The target is an ANTAR domain-containing protein from Intrasporangiaceae, or possibly a single domain of that protein.

Target sequence: MATGEESLTETEAFILETLERLDKADTETENLKKALEHSRDIGAAVGVLMAFEKLTQDEAFELLRHASQDQNVKLYALAREVLDTGQLPAPSHGPD

Starting antibody Fv, numbered sequentially along each chain: VH: EVQLLESGGGLVQPGGSLRLSCAASGFNFKFYVMSWVRQAPGKGLEWVSAISPFSSGTYYADSVKGRFTISRDNSKNTLYLQMNSLRDEDTAVYYCAKGDYGSGSIIFFDWGQGTLVTVSS VL: DIQMTQSPSSLSASVGDRVTITCQASQDISNYLNWYQQRPGKAPKLLIFEASKLHTGVPSRFSGSGSGTDFTFTISSLQPEDIATYYCQQGGSQFWTFGQGTKLEIK

Folding the sequences together gives this model.
């Protein structure tokens, strides 16, 4: 078994690699949490549109995606607005 | 560019029927509320009927309910208004109007040139 | 049923004048008020939606304000091409009622 100088150097390298993997895992966990929140908001917005517009799930999602593309707004941001107001915002046609 | 072109207007006797069409282009038709708005000669604007995206809901003014039927064919990008049991007070220019994505307020963003319906003995 | 009352019913003004038209709703309609221009023999054209938002391509001399029941439409400097009838319309509830219109003429 390695002891003394070589053991300390290999131990330091192992600790640094482990800390780097922990940092990457923390970053991935944070990204997954954000993605989960966005997915939940999109699903909830689809549900709101299904109820208020009497649409199927596919139709409501297609409508939300169309509005996102038409207004050049991120899908989750538009979903958030649907949740906050209960409706899709009108297309922007000038300064607001 | 949004374009709306109405057709099917004409002269008809009271009790008669007409079918109006509105050919739409320049936008993704199925995602928008479509409406008919009319204007009697020398008078103001009156909303007649609306149909939601994907044809999930239809709406009528009290004055036409039971006599008029709005429909759409999303494969042909065409809006229709079937008008039955026509009356003298239905004489008007009928405009096709493009609305918004559905729920919320009704806004008539784009209008066709209109088609004249005359109901006269 | 929501009634929409415009004032005045008709109006005559000179080129360059500031023109103001008012619209009153019989009930609170929040900001769900739209303004349309109809030139003689032409289809209506949306100018302003949601009380104050300019539709694409509409000149900046047109503006709108108000909320609740009292709304104002303004042309800051009247131009010859502004000869038209102007309509307000509430979009908040069925039957999405129009005002009776304001006919604008140039002196």
């Amino acid at each position: 078994m390695a002891t003394g100088e070589e053991s300390l150097t290999e131990t330091e390298a192992f600790i640094l690699e482990t800390l780097e993997r922990l940092d990457k895992a923390d970053t991935e966990t944070e990204n997954l949490k954000k993605a989960l929140e966005h997915s939940r908001d999109i699903g909830a917005a689809v549900g709101v549109l299904m109820a208020f517009e009497k649409l199927t799930q596919d139709e409501a999602f297609e409508l939300l995606r169309h509005a996102s593309q038409d207004q050049n707004v991120k899908l989750y941001a538009l979903a958030r607005e649907v949740l906050d107001t209960g409706q899709l915002p009108a297309p922007s046609h000038g300064p607001d | 560019e949004v374009q709306l072109l109405e057709s099917g207007g004409g002269l008809v006797q009271p009790g008669g029927s007409l079918r109006l069409s509105c050919a739409a282009s320049g936008f993704n038709f199925k995602f928008y509320v479509m409406s008919w708005v009319r204007q009697a000669p020398g008078k103001g604007l009156e909303w007649v009927s609306a149909i939601s995206p994907f044809s999930s809901g239809t709406y009528y003014a009290d004055s036409v309910k039971g006599r008029f039927t709005i429909s759409r064919d999303n494969s042909k990008n065409t809006l229709y208004l079937q008008m039955n049991s026509l009356r003298d007070e239905d004489t008007a220019v009928y405009y096709c109007a493009k609305g918004d994505y559905g729920s919320g307020s009704i806004i008539f963003f784009d209008w066709g040139q209109g088609t004249l319906v005359t109901v006269s003995s | 049923d929501i009634q929409m009352t415009q004032s005045p019913s008709s109006l005559s003004a000179s080129v360059g004048d500031r023109v103001t038209i008012t619209c009153q709703a019989s009930q609170d309609i929040s900001n769900y008020l739209n303004w349309y221009q109809q030139r003689p023999g032409k289809a209506p054209k949306l100018l302003i939606f949601e009380a104050s938002k300019l539709h694409t391509g509409v000149p900046s001399r047109f503006s709108g304000s108000g909320s609740g029941t009292d709304f104002t439409f303004t042309i800051s400097s009247l131009q010859p091409e502004d000869i038209a009838t102007y309509y307000c319309q509430q979009g908040g509830s069925q039957f999405w009622t129009f005002g009776q219109g304001t006919k604008l003429e140039i002196k």

All structures and effects on binding described here are computed, and none has been tested by experiment.

## Step 1: heavy-chain F31

The first mutation is F to V at position 31, in heavy-chain CDR-H1. Predicted binding is much weaker, and the starting design remains the parent. F31 lies against E62, L63 and H66 on a target helix, while the valine variant cannot be placed reliably on the target. A short, branched side chain probably cannot cover the surface that the flat ring spans.

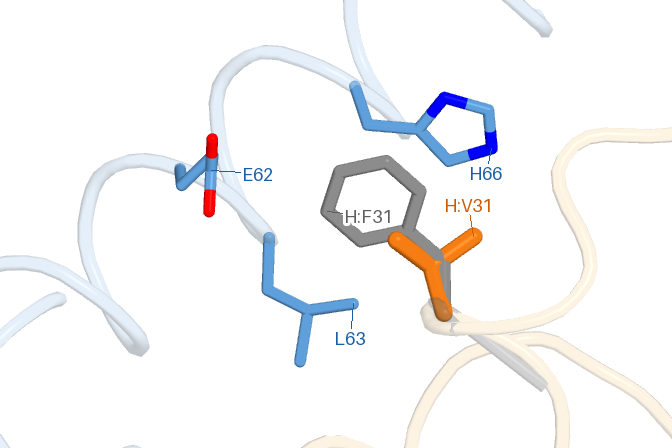
Heavy-chain F to V at position 31, overlaid on the parent's pose near target E62, L63 and H66, with the old side chain gray, the new one orange and target residues blue. Here and below, any dashes link polar atoms that lie close in one sampled model; the description keeps to bonds found in a majority of the models.

## Step 2: heavy-chain S56

In CDR-H2, the heavy chain takes S to E at position 56. Predicted binding is essentially unchanged, so the mutation is not kept. Serine hydrogen-bonds to the backbone of target E53 and rests against target K54. Glutamate keeps the K54 contact, without forming a salt bridge, and loses the hydrogen bond. A new backbone hydrogen bond between heavy-chain S105 and target Q87 may offset that loss.

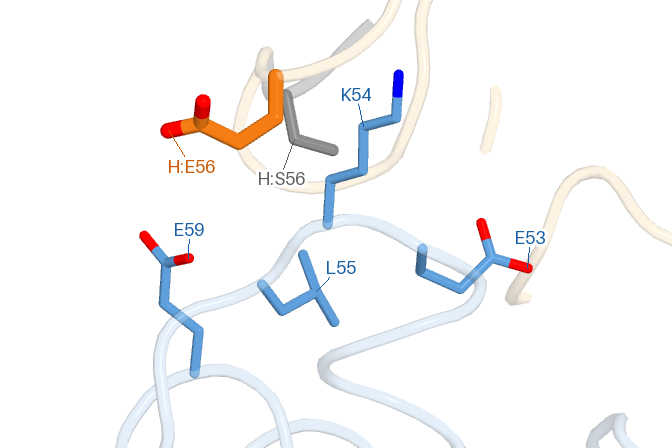
Heavy-chain S to E at position 56, with target E53, K54, L55 and E59.

## Step 3: heavy-chain Y32

With Y to W at position 32 of the heavy chain, the design comes out behind in the prediction, and the parent stands. This CDR-H1 tyrosine both leans on target H66 and hydrogen-bonds to it. The tryptophan variant has no dependable binding arrangement. Tryptophan is still aromatic, but it is bulkier and lacks the hydroxyl, and either difference could spoil the fit at H66.

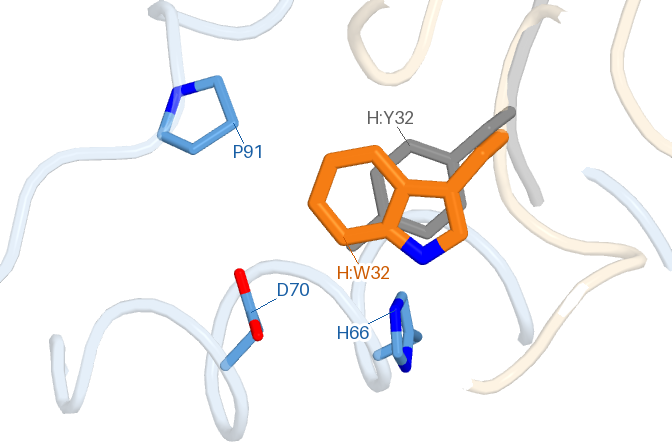
Heavy-chain Y to W at position 32, with target H66, D70 and P91.

## Step 4: heavy-chain K30 and light-chain T56

This step pairs heavy-chain K to Y at position 30 with light-chain T to L at position 56. Computed binding goes down sharply, and both are dropped. In the parent, K30 forms a salt bridge with target E62, and T56 in CDR-L2 touches target H93 and hydrogen-bonds to its side chain and backbone. Tyrosine has no positive charge and leucine has no hydroxyl, so each removes useful polar chemistry. The variant's placement is uncertain, and the loss cannot be assigned to either mutation alone.

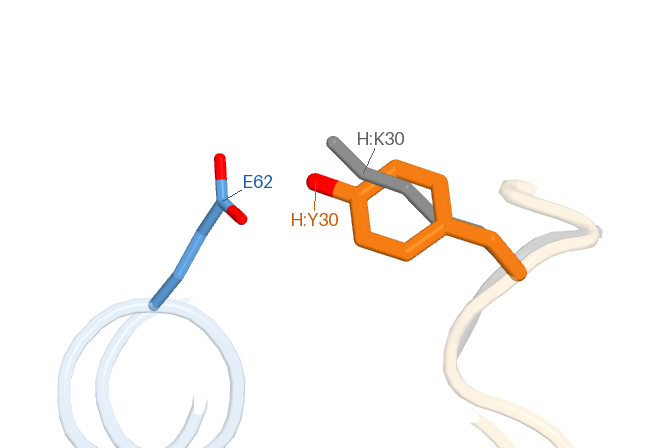
Heavy-chain K to Y at position 30, overlaid on the parent's pose beside target E62.

## Step 5: heavy-chain Y101

Next is Y to N at position 101, in heavy-chain CDR-H3. The variant is predicted to bind far more weakly and is set aside. Y101 contacts H66, A67 and D70 on the target helix as well as L88 and P91 in the target's C-terminal loop, and it hydrogen-bonds to D70. With asparagine, no convincing complex emerges. An amide can form hydrogen bonds, but it is probably too small and polar to replace a ring that bridges helix and loop.

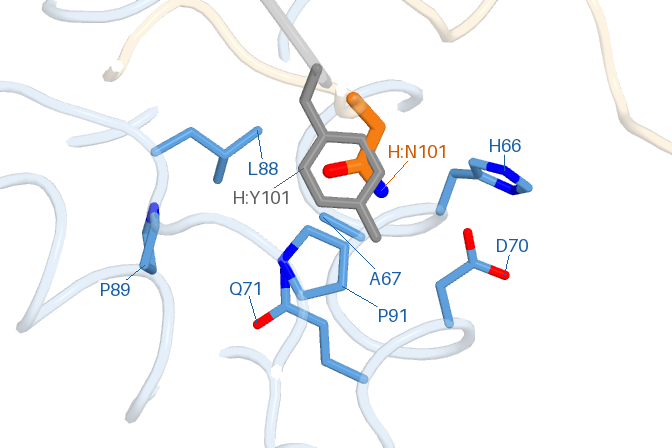
Heavy-chain Y to N at position 101, with target H66, A67, D70, Q71, L88, P89 and P91.

## Step 6: heavy-chain F31 and light-chain F49

Heavy-chain F to R at position 31 is combined with light-chain F to M at position 49. Predicted binding is greatly reduced, and neither is retained. F49 is a framework residue whose ring meets target H93, so both mutations trade an aromatic contact for a flexible side chain. Arginine could in principle pair with target E62, but the variant yields no trustworthy complex. Step 1 suggests that losing F31 could be enough to explain this, leaving the effect of methionine unknown.

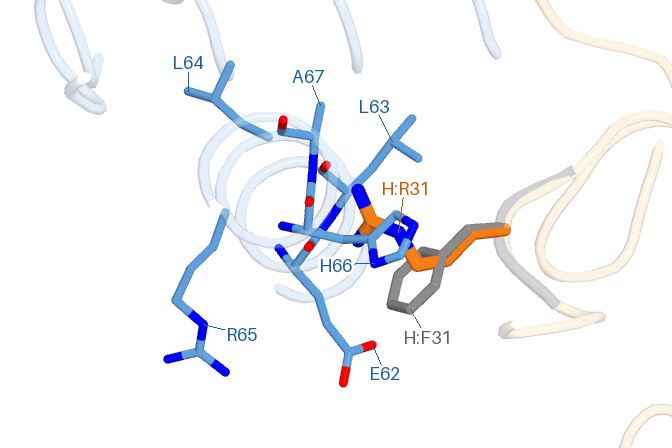
Heavy-chain F to R at position 31, overlaid on the parent's pose beside target residues E62 through A67.

## Step 7: heavy-chain F31

The heavy chain now receives F to W at position 31. It comes out far behind in the prediction, so phenylalanine stays. Where F31 sits against target E62, L63 and H66, the tryptophan variant finds no well-defined fit. Aromatic character alone seems insufficient, perhaps because the larger ring system is the wrong shape for this patch.

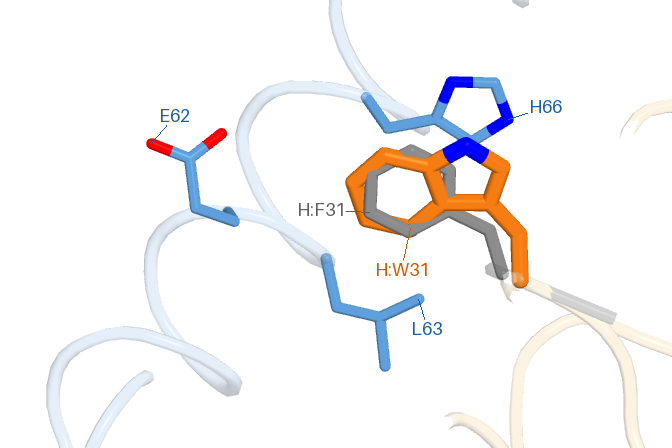
Heavy-chain F to W at position 31, with target E62, L63 and H66.

## Step 8: heavy-chain F31

Another mutation at this heavy-chain site is F to L at position 31. Computed binding goes down steeply, and the parent is unchanged. Leucine is hydrophobic and closer to phenylalanine in size than valine is, yet this variant also lacks a reliable position on the target. The surface formed by target E62, L63 and H66 appears to need a flat ring of the right size.

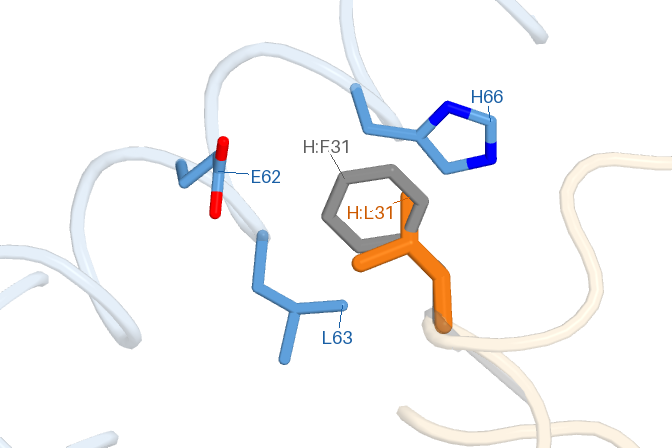
Heavy-chain F to L at position 31, overlaid on the parent's pose near target E62, L63 and H66.

## Step 9: heavy-chain S103

In CDR-H3, the heavy-chain mutation is S to T at position 103. Predicted binding is improved, and this design becomes the parent. Threonine hydrogen-bonds to target E53 through both backbone and side chain, just as serine does. Elsewhere on the heavy chain, Y32 gains a hydrogen bond to target D70, the S105 backbone gains one to target Q87, and Y101 no longer presses against D70. The contacts at position 103 do not explain the gain, though threonine's branched side chain may steady the loop.

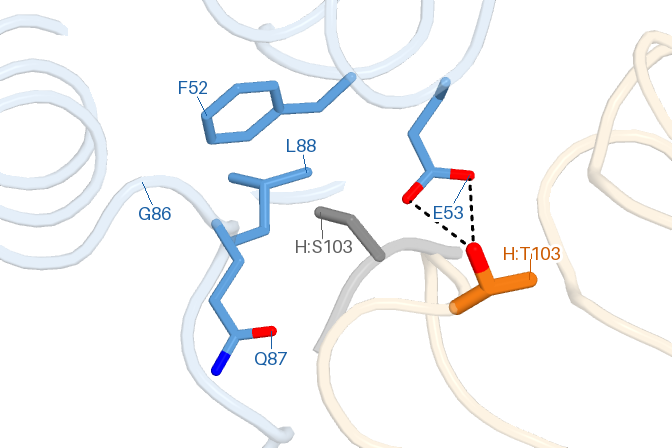
Heavy-chain S to T at position 103, with target F52, E53, G86, Q87 and L88.

## Step 10: heavy-chain G102

The neighboring heavy-chain residue changes from G to D at position 102. Predicted binding is much weaker than for the new parent, and glycine is retained. Glycine only grazes target E53. Aspartate contacts target E53 and Q87 and hydrogen-bonds to the backbone of L88, but it brings its negative charge close to that of E53, and the antibody shifts on the target. Repulsion, perhaps together with crowding, probably outweighs the added contacts.

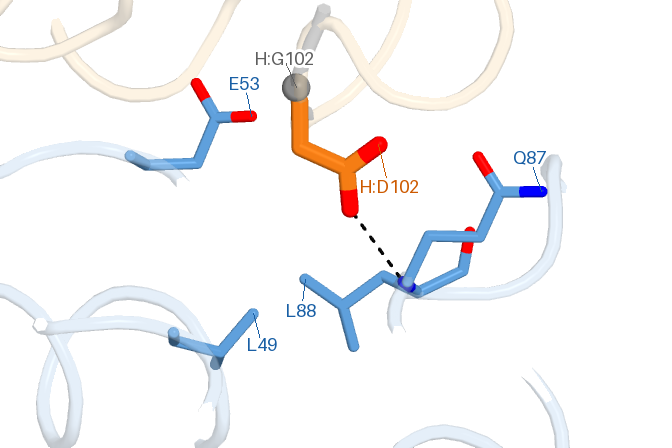
Heavy-chain G to D at position 102, with target L49, E53, Q87 and L88.

## Step 11: heavy-chain F54

Heavy-chain CDR-H2 takes F to I at position 54. The design is predicted to bind far more weakly and goes no further. F54 lies over target L55 and E59, whereas the isoleucine variant settles into no clear arrangement. Isoleucine preserves hydrophobicity, so the ring's reach and flat face are likely what matter here.

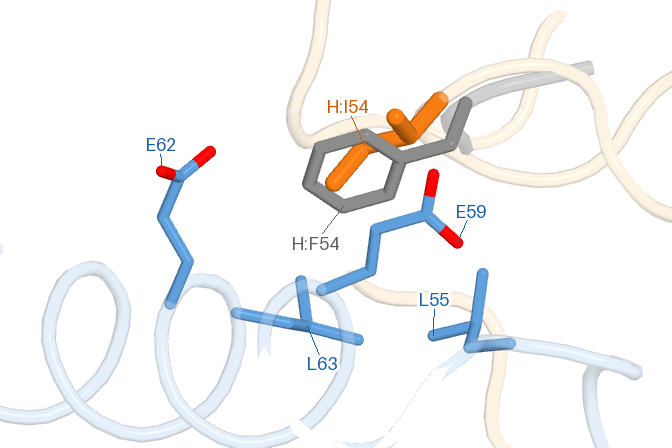
Heavy-chain F to I at position 54, with target L55, E59, E62 and L63.

## Step 12: heavy-chain F31

On the parent carrying T103, the heavy-chain mutation is F to S at position 31. Predicted binding is greatly reduced, and the mutation is discarded. Small, polar serine offers little to replace the ring's contact with target E62, L63 and H66, and the modeled complex is again unreliable. Together with the earlier replacements, this points to a close match between phenylalanine and the helix surface.

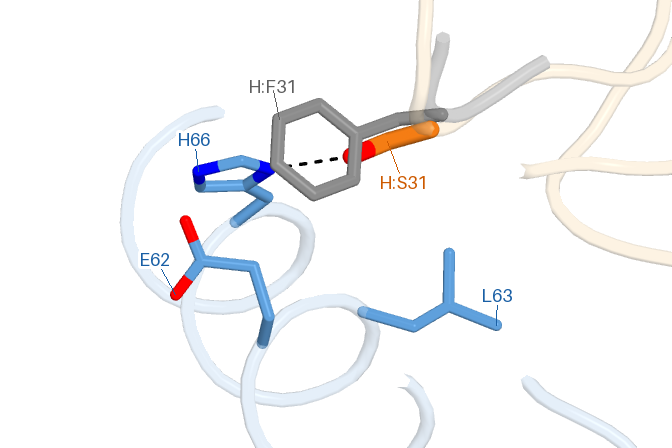
Heavy-chain F to S at position 31, with target E62, L63 and H66.

## Step 13: heavy-chain G57

This step introduces G to L at position 57, in heavy-chain CDR-H2. Computed binding goes up, and L57 joins T103 in the parent. Glycine makes no consistent contact with the target, while leucine reaches target E53 and K54. Although both are charged at their tips, their side chains have hydrocarbon stretches that leucine can lie against. The gain plausibly comes from covering this surface without giving up an existing side chain.

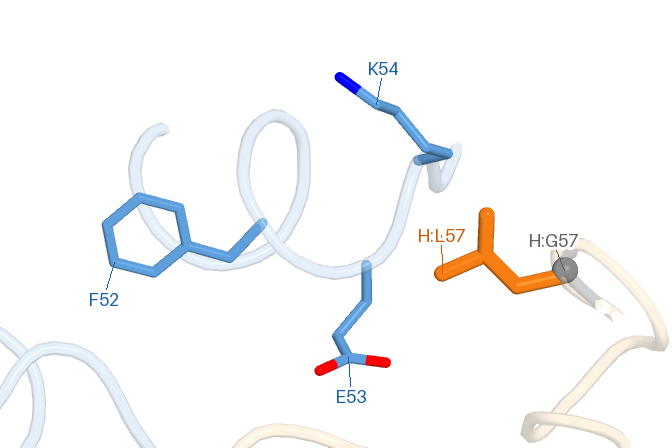
Heavy-chain G to L at position 57, with target F52, E53 and K54.

## Step 14: heavy-chain S55 and G104

Two heavy-chain mutations come together, S to G at position 55 and G to L at position 104. The pair comes out ahead in the prediction, and both are carried forward. Position 55 makes no lasting target contact with either residue. G104 only brushes target E53 and Q87, whereas L104 nestles against target F52 and Q87. Heavy-chain S56 also gains a hydrogen bond to the target K54 backbone, and heavy-chain F109 now contacts target A90. Leucine against an aromatic ring is a plausible source of the gain, but glycine may also help CDR-H2 adjust, and neither mutation is tested alone.

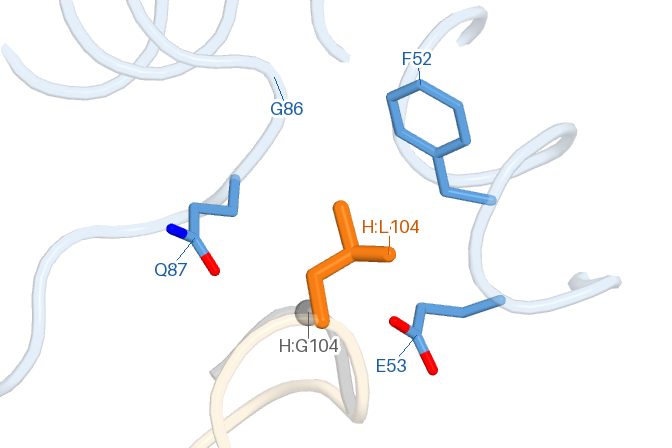
Heavy-chain G to L at position 104, with target F52, E53, G86 and Q87.

## Step 15: heavy-chain F109

Late in CDR-H3, the heavy chain takes F to Y at position 109. Predicted binding is about the same, and the parent keeps phenylalanine. F109 rests on target A90, while tyrosine contacts target P91 and hydrogen-bonds to its backbone. The new bond may do little more than repay the cost of taking a hydroxyl away from water.

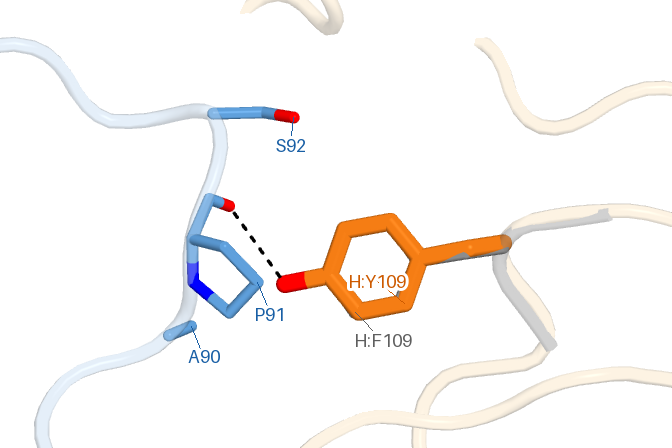
Heavy-chain F to Y at position 109, with target A90, P91 and S92.

## Step 16: light-chain Y32

The light-chain mutation Y to R at position 32, in CDR-L1, leaves computed binding roughly level and is not adopted. In the parent, this tyrosine hydrogen-bonds to target Q87, which arginine scarcely reaches. Meanwhile, heavy-chain N28 comes into contact with target H66. The tyrosine's bond either contributes little or is balanced by that new contact.

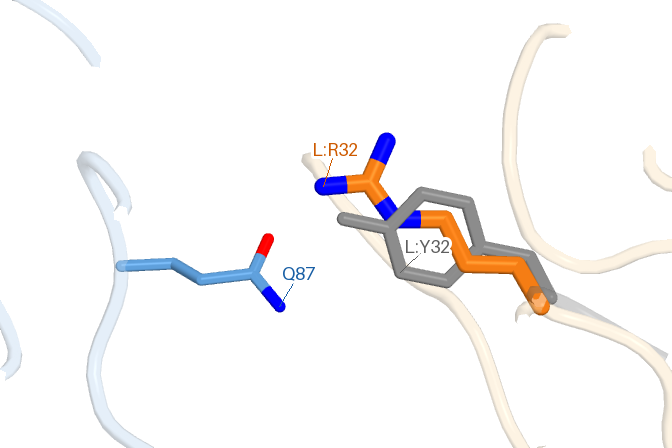
Light-chain Y to R at position 32, with target Q87.

## Step 17: heavy-chain N28 and F109

Heavy-chain N to S at position 28 is paired with heavy-chain F to Y at position 109. Predicted binding is effectively unchanged, and neither is kept. N28 in CDR-H1 makes only slight contact with target H66, while serine hydrogen-bonds to target D96 through its side chain and backbone. Y109 again exchanges target A90 for contact and a backbone hydrogen bond with P91. Heavy-chain V2 also meets target P95, and light-chain T56 bonds to the backbone of target S92. These contacts involve the target's C-terminal tail, which may be too flexible for them to add much.

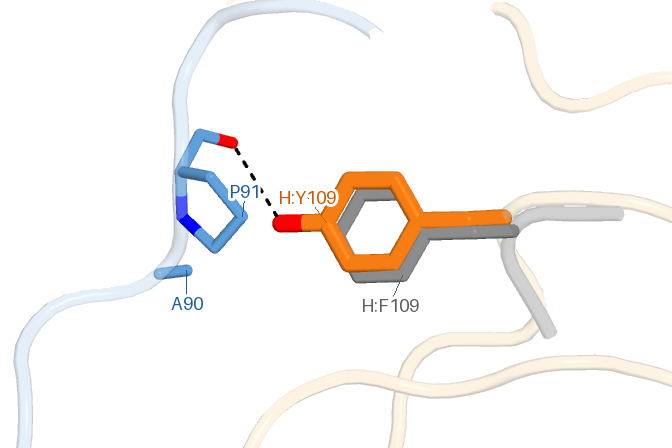
Heavy-chain F to Y at position 109, with target A90 and P91.

## What the predictions favor

The best design is the parent from step 14. It carries four heavy-chain mutations: S to G at position 55, G to L at position 57, S to T at position 103 and G to L at position 104. It is predicted to bind much more tightly than the starting design, and its interface is modeled with confidence.

Final sequence: VH: EVQLLESGGGLVQPGGSLRLSCAASGFNFKFYVMSWVRQAPGKGLEWVSAISPFGSLTYYADSVKGRFTISRDNSKNTLYLQMNSLRDEDTAVYYCAKGDYGTLSIIFFDWGQGTLVTVSS VL: DIQMTQSPSSLSASVGDRVTITCQASQDISNYLNWYQQRPGKAPKLLIFEASKLHTGVPSRFSGSGSGTDFTFTISSLQPEDIATYYCQQGGSQFWTFGQGTKLEIK

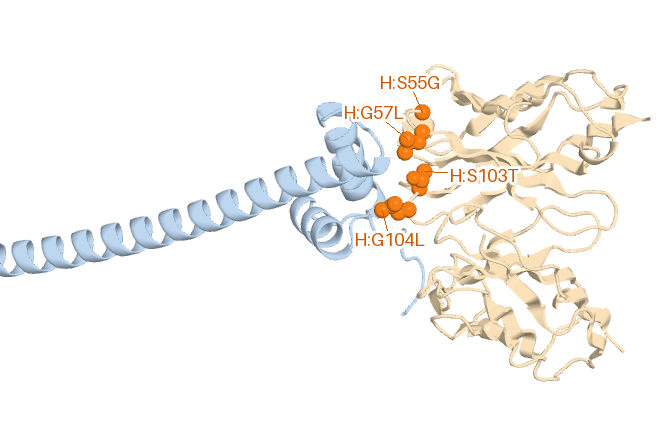
The whole final complex, with the target pale blue, the binder pale orange and the side chains that differ from the start as orange spheres.

The predictions favor aromatic side chains of particular shapes along the target helix from E59 to Q71. On the heavy chain, F31 covers target E62, L63 and H66, F54 covers L55 and E59, and Y32 hydrogen-bonds to H66 and D70. Heavy-chain Y101 bridges the helix to target L88 and P91 while hydrogen-bonding to D70 and Q71. Every replacement tried at these positions reduces predicted binding, including hydrophobic and larger aromatic ones. Heavy-chain K30, paired with target E62, and light-chain T56, bonded to target H93, are also worth preserving, although they are only tested together.

The predicted gains cluster around target F52, E53 and K54. There the models favor heavy-chain threonine at position 103 to hydrogen-bond with E53, and leucine at position 57 to lie along E53 and K54. Leucine at heavy-chain position 104, against target F52 and Q87, is favored in combination with glycine at position 55. Heavy-chain position 102 is best left as glycine, and a negative charge there, beside target E53, is to be avoided.

Heavy-chain positions 28, 56 and 109 and light-chain position 32 tolerate the replacements tried, but extra hydrogen bonds to the target's tail bring no predicted advantage. Overall, the predictions favor leaving the aromatic core intact and adding hydrophobic contact where a binder glycine leaves nearby target surface uncovered.